Q: The target is an ester cyclase from Mucilaginibacter: MNNTNKDFIIRWFTEVWNNSNPAVMDEMLHPDVKVHGVGETFTGSHLFKDFYDDFRKVYSNLKFDIEKMISEGDEIAALVNVFGIHTATGKEVHFSGVTIAKIEDGVLTSGWNYFDFLGLSKQVGNLEPEQLRK

The starting antibody Fv is: VH: DVQLQESGPSLVKPSQTLSLTCSVTGDSISSHFWSWIRKFPGNRLEYMGYVAYNGKTYYNPSLKSRISITRDTSKNQYYLDLNSVTTEDTATYYCANDNRGYWGQGTLVTVSA VL: DIVLTQSPATLSVTPGNSVSLSCRASQSVGRALHWYQQKSHESPRLLIKYASELMSGIPSRFSGSGSGTDFTLSINSVETEDFGMYFCQQHESLLTTFGGGTKLEIK

A: All structures and effects here come from comparing predicted complexes, and none is measured.

Q: Numbering each chain sequentially, what does VH Asn54→Thr + VL Lys49→Val do?

A: Predicted binding is sharply reduced. In the starting design, VH Asn54 in CDR-H2 hydrogen-bonds to the backbone of target Gln131, and framework residue VL Lys49 forms a salt bridge with target Asp53. Valine cannot replace that charge, but the candidate has no reliable placement on the target, and neither substitution can be blamed alone.

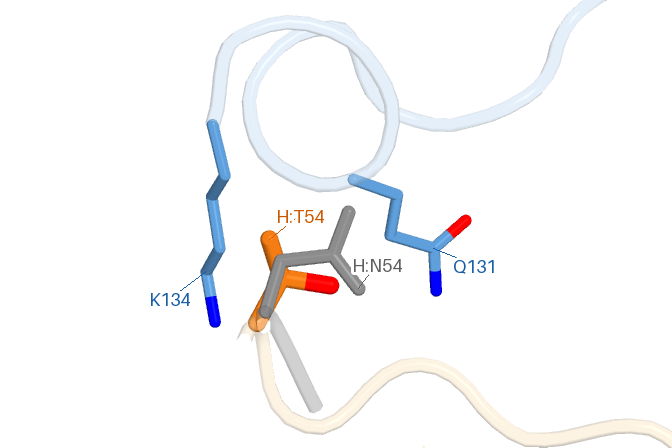
VH Asn54→Thr is overlaid on the earlier pose near target Gln131 and Lys134, with the old side chain gray, the new orange and the target blue. Only one of the repeated predictions is pictured each time, with dashes for its possible hydrogen bonds; the text counts only contacts that most of the models share.

Q: What about VH Tyr50→Phe, in CDR-H2?

A: It ranks far lower. The tyrosine rests against target Lys57 and hydrogen-bonds to its backbone. Phenylalanine keeps the ring but lacks the hydroxyl, so that bond probably matters, although the new complex is too uncertain to interpret.

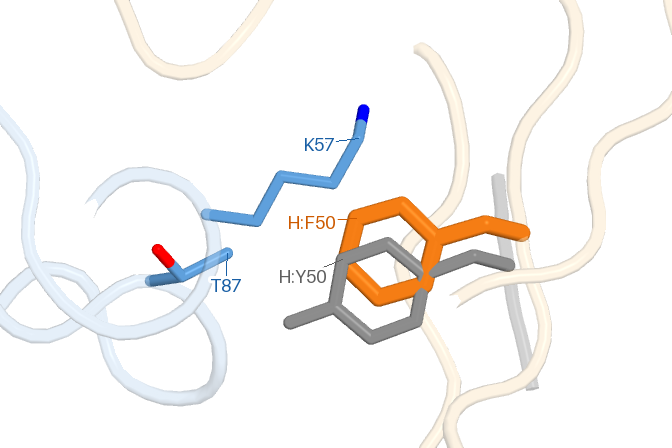
VH Tyr50→Phe is shown with target Lys57 and Thr87.

Q: And VH His32→Tyr + VL Ala32→Ile?

A: The pair is predicted to be strongly deleterious. VH His32 in CDR-H1 hydrogen-bonds to target Asp54, while VL Ala32 in CDR-L1 only grazes target Ser20 and Arg56. Both replacements are bulkier and might crowd the interface, but no dependable binding mode emerges to show how.

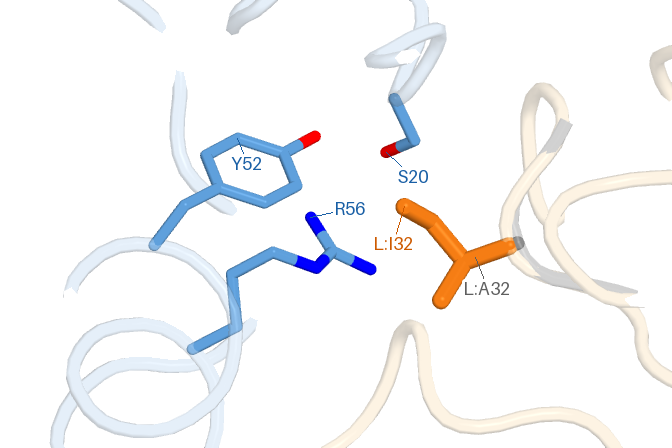
VL Ala32→Ile is overlaid on the earlier pose beside target Ser20, Tyr52 and Arg56.

Q: How does VL Leu94→Ile, in CDR-L3, fare?

A: Computed binding goes up, and this becomes the running best. Leucine touches target loop residues Thr87 and Gly90, whereas isoleucine keeps only Thr87. Elsewhere, VH His32 gains packing against target Asp54. Branching nearer the backbone may suit this spot, though the contacts do not clearly explain the gain.

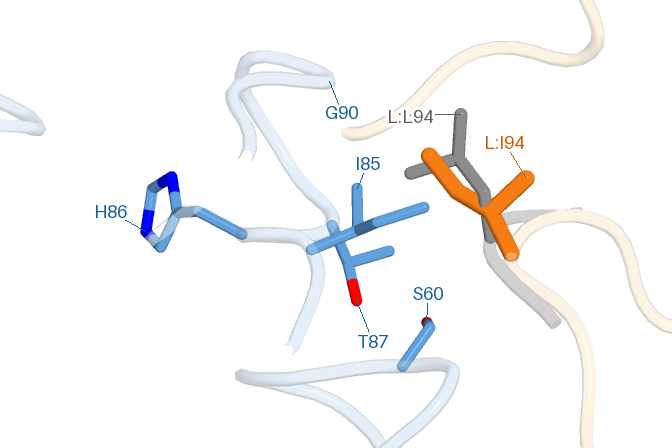
VL Leu94→Ile is shown with target Ser60, Ile85, Thr87 and Gly90.

Q: With that carried forward, what does VL Ala32→Leu do?

A: It is predicted to destabilize the complex greatly. Where alanine makes only glancing contact, leucine presses against target Ser20, Pro22 and Arg56. However, the backbone hydrogen bond of VL Arg31 moves from target Asn19 to Ser20, VL Tyr50 loses its packing with target Tyr52, and VL Glu53 approaches the like-charged target Asp26. The added bulk seems to push its neighbors out of register.

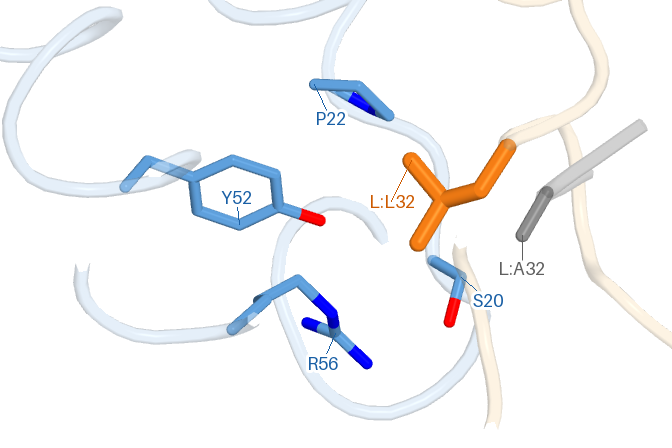
VL Ala32→Leu is shown among target Ser20, Pro22, Tyr52 and Arg56.

Q: What happens with VH Lys56→Asp, in CDR-H2?

A: It ranks higher and becomes the running best. The lysine merely brushes target Asn126, and the aspartate has no consistent partner. The charge reversal may help at a distance, but no direct contact accounts for the result.

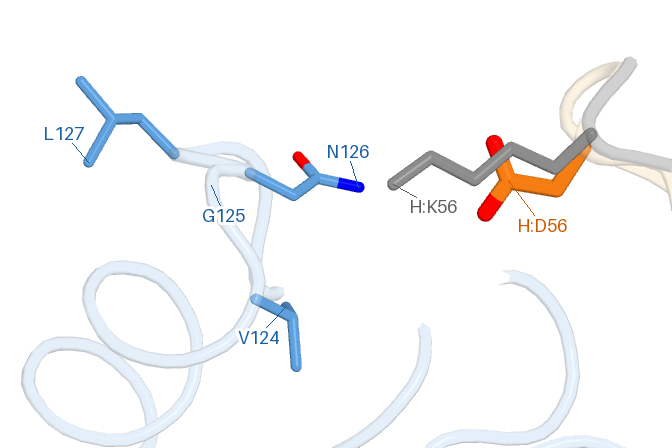
VH Lys56→Asp is shown with target Val124 through Leu127.

Q: And VH Tyr50→Met?

A: Computed binding goes down steeply. Methionine keeps the contact that tyrosine now makes with target Thr87, but neither packs against target Lys57 nor bonds to its backbone. VL His91 also loses its packing with that lysine, as does VH Asn99 with target Asp53. Together with the phenylalanine result, this suggests that hydrophobic bulk is not enough without the hydroxyl.

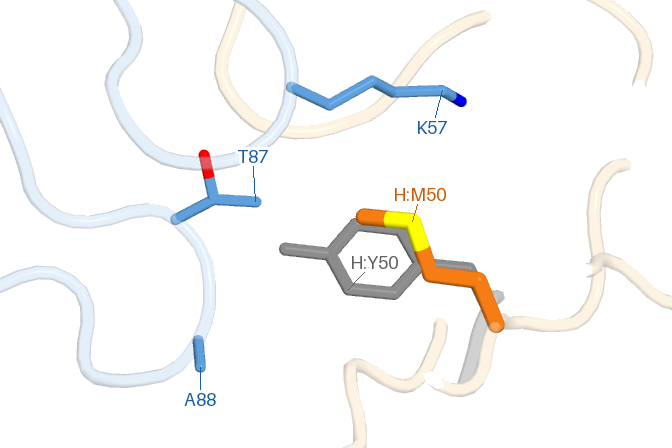
VH Tyr50→Met is shown with target Lys57, Thr87 and Ala88.

Q: What is the effect of VL Arg31→Ser, in CDR-L1?

A: Predicted binding is greatly reduced. Serine retains the backbone bond to target Asn19 and still touches target Asn21, but arginine's hydrogen bond to Asn21 disappears, along with the packing of VL His91 against target Lys57. Serine is probably too short to supply the same polar contact.

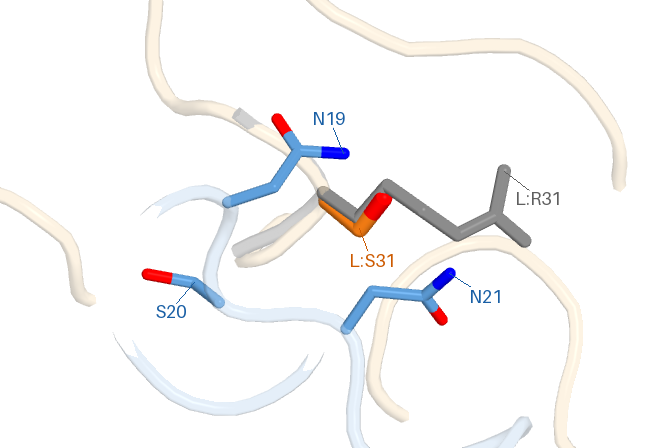
VL Arg31→Ser is shown beside target Asn19, Ser20 and Asn21.

Q: How about VL Ile94→Val?

A: It is predicted to be neutral, so isoleucine stays. In the running best, isoleucine lies against target Ser60 and Thr87. Valine keeps both and adds target Ile85, while VH Tyr58 picks up target Ala88. Either beta-branched side chain appears adequate, and the extra contacts bring no clear advantage.

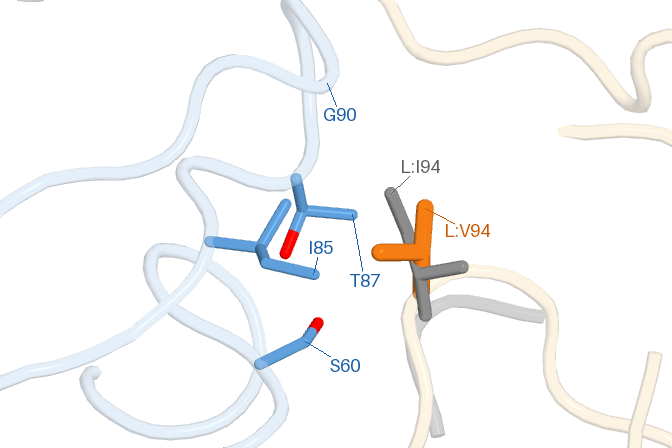
VL Ile94→Val is shown with target Ser60, Ile85, Thr87 and Gly90.

Q: What does VH Phe33→Leu do in CDR-H1?

A: This candidate ranks lower. Phenylalanine covers Asp54, Lys57 and Val58 on a target helix, and leucine misses Val58. The binder shifts, giving VH Tyr53 and VH Asp56 new contacts but breaking both the salt bridge from VH Asp98 to target Lys57 and the bond from VH Asn99 to the backbone of target Asp53. The broad ring may hold these polar partners in line.

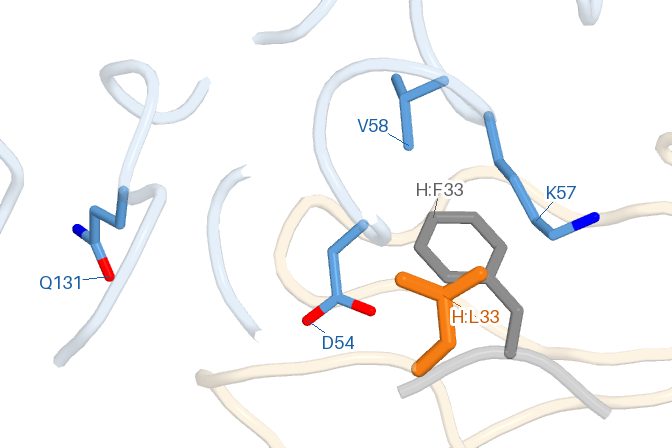
VH Phe33→Leu is shown with target Asp54, Lys57, Val58 and Gln131.

Q: And VL Arg31→Trp?

A: It is predicted to be deleterious. Tryptophan keeps the backbone bond and lies against target Asn19 and Asn21, but like serine it lacks the hydrogen bond to Asn21. VL Glu53 gains contacts with target Ala23, while VL Glu92 loses its backbone bond to target Asn61. More surface apparently cannot make up for arginine's polar reach.

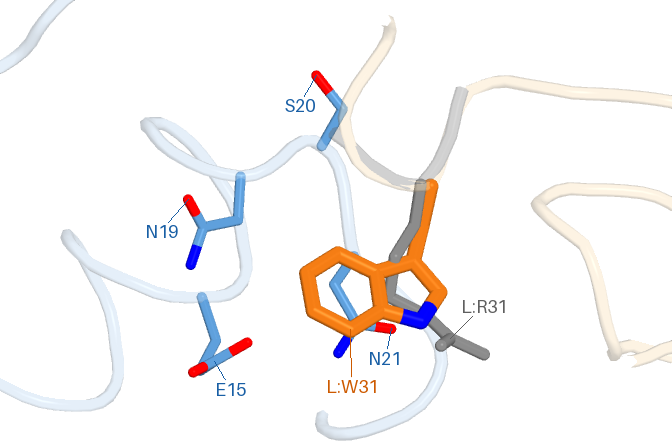
VL Arg31→Trp is shown with target Glu15, Asn19, Ser20 and Asn21.

Q: What comes of VH His32→Asn + VL Gly30→Asn?

A: Predicted binding is improved, and both substitutions enter the running best. In CDR-L1, glycine scarcely reaches target Asn19, whereas VL Asn30 packs against it and hydrogen-bonds to the backbone of target Asn18. VH Asn32 gives up histidine's hydrogen bond to target Asp54 and only skims the surface. Elsewhere, VH Asp56 meets target Ala88, and VL Glu92 loses its backbone bond to target Asn61. The VL substitution looks the likelier contributor, but this pair cannot establish that.

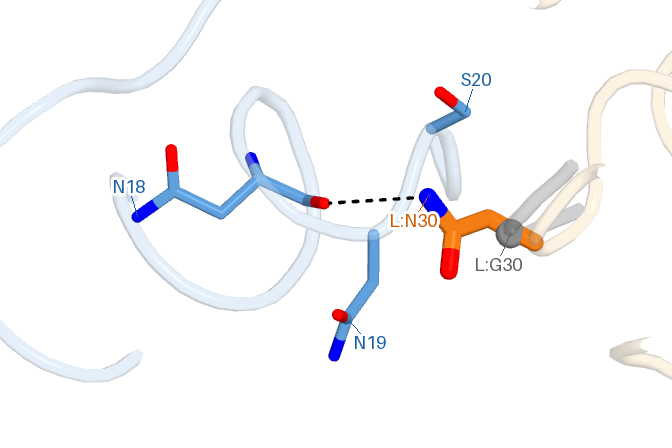
VL Gly30→Asn is shown beside target Asn18, Asn19 and Ser20.

Q: From there, what about VL Asn30→Gly + VL Ala32→Leu?

A: Computed binding goes far down. The binder moves, and neither new residue holds a lasting contact with the target. The bond to target Asn18 is gone, VL Arg31 loses its backbone bond to target Asn19, and VL Tyr50 and VH Tyr50 come away from target Tyr52 and Thr87, respectively. Both substitutions may contribute.

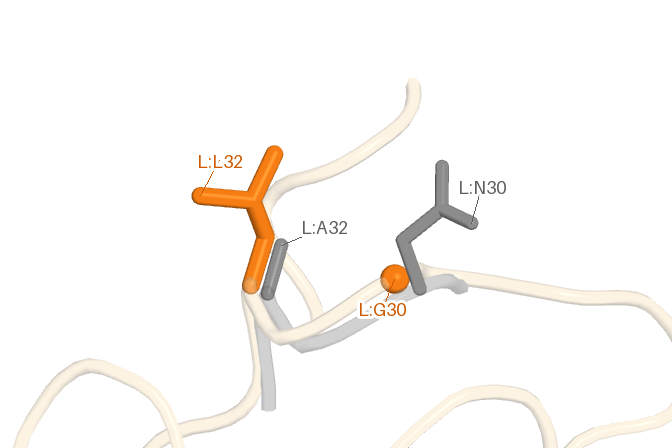
VL Asn30→Gly + VL Ala32→Leu is shown with the old binder overlaid on the new pose and no target residue near enough to draw.

Q: And VL Ala32→Leu alone, keeping VL Asn30?

A: It ranks far lower too. Replacing the lightly touching alanine leaves no trustworthy arrangement from which to read contacts. VL Asn30 evidently does not make room for leucine, consistent with a tight space beside target Ser20 and Arg56.

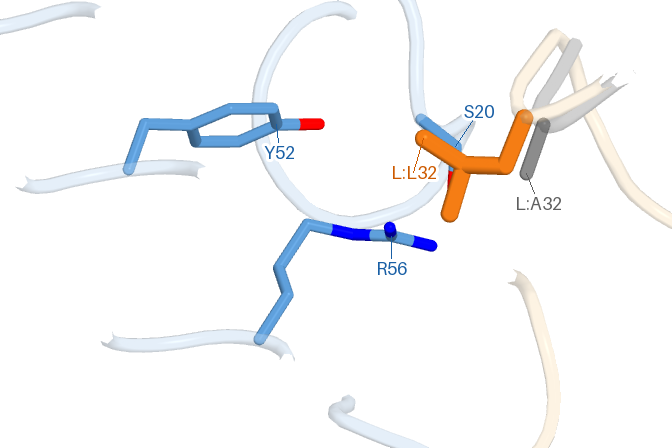
VL Ala32→Leu is overlaid on the earlier pose near target Ser20, Tyr52 and Arg56.

Q: How does VL Ala32→Leu + VL His91→Asn compare?

A: The combination is predicted to destabilize the complex severely. Leucine again presses on target Ser20, Pro22 and Arg56. In CDR-L3, VL His91 bonds through its backbone to target Arg56 and packs against Lys57, whereas asparagine hardly meets Arg56. Hydrogen bonds from VL Arg31 to target Asn19 and from VL Tyr50 to target Arg56 also vanish. Shrinking this second residue does not appear to offset leucine's bulk.

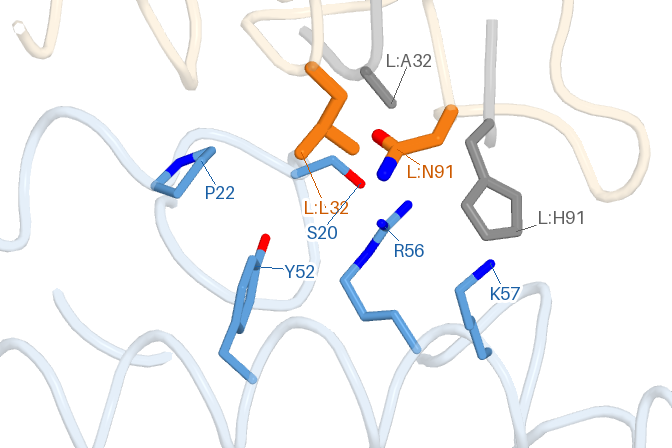
VL Ala32→Leu + VL His91→Asn is shown with target Ser20, Pro22, Tyr52, Arg56 and Lys57.

Q: What does VL Asn30→Gly do by itself?

A: Predicted binding is reduced. Glycine loses the bond to the backbone of target Asn18 and most of the contact with Asn19. Because VH Asn32 remains, this isolates a contribution from VL Asn30, probably through its hold on those two residues.

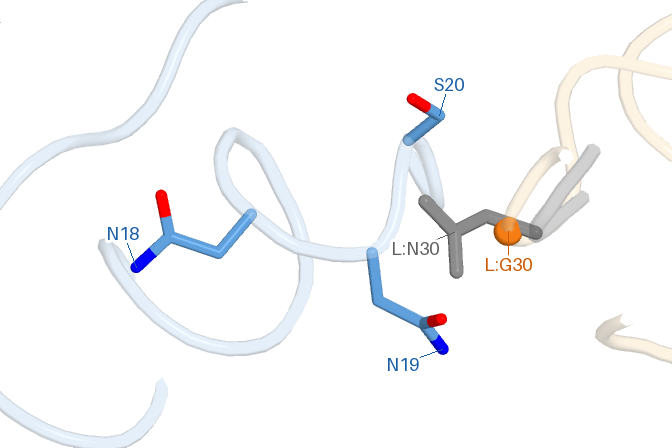
VL Asn30→Gly is shown beside target Asn18, Asn19 and Ser20.

Q: Which design is best overall?

A: The one carrying VH His32→Asn + VH Lys56→Asp + VL Gly30→Asn + VL Leu94→Ile. It ranks far higher than the start, and its interface is predicted with confidence.

Its sequence is: VH: DVQLQESGPSLVKPSQTLSLTCSVTGDSISSNFWSWIRKFPGNRLEYMGYVAYNGDTYYNPSLKSRISITRDTSKNQYYLDLNSVTTEDTATYYCANDNRGYWGQGTLVTVSA VL: DIVLTQSPATLSVTPGNSVSLSCRASQSVNRALHWYQQKSHESPRLLIKYASELMSGIPSRFSGSGSGTDFTLSINSVETEDFGMYFCQQHESILTTFGGGTKLEIK

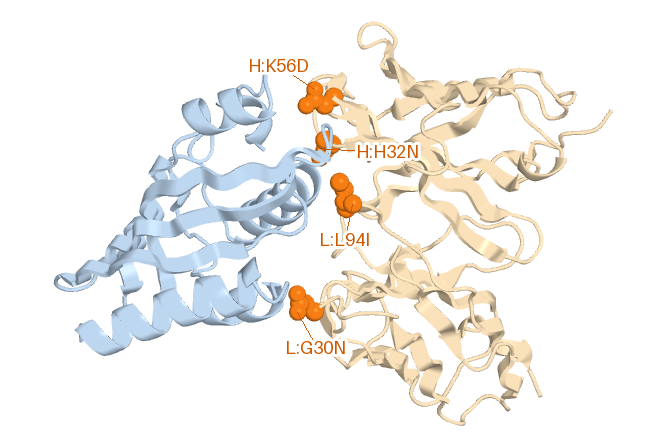
The whole final complex is shown with the target pale blue, the binder pale orange and the substituted side chains as orange spheres.

Q: What does this target want from a binder?

A: The predictions favor aromatic and charged side chains around the target helix bearing Lys57. That lysine is met by the ring of VH Phe33, the ring and hydroxyl of VH Tyr50, the negative charge of VH Asp98, and by VH Asn99 and VL His91. Nearby, VH Arg100 pairs with target Asp50 and Asp54, VL Lys49 with target Asp53, and VL Glu92 with target Arg56, though no candidate isolates these salt bridges.

Along target Asn18 to Asn21, they favor hydrogen-bonding side chains, namely VL Asn30 and the long VL Arg31, followed by a small VL Ala32. Isoleucine or valine suits VL position 94 against target Thr87, and aspartate is preferred to lysine at VH position 56 for unclear reasons. They disfavor adding bulk at VL position 32, removing the VH Tyr50 hydroxyl or the VH Phe33 ring, and trading CDR-L1 hydrogen bonds for extra packing.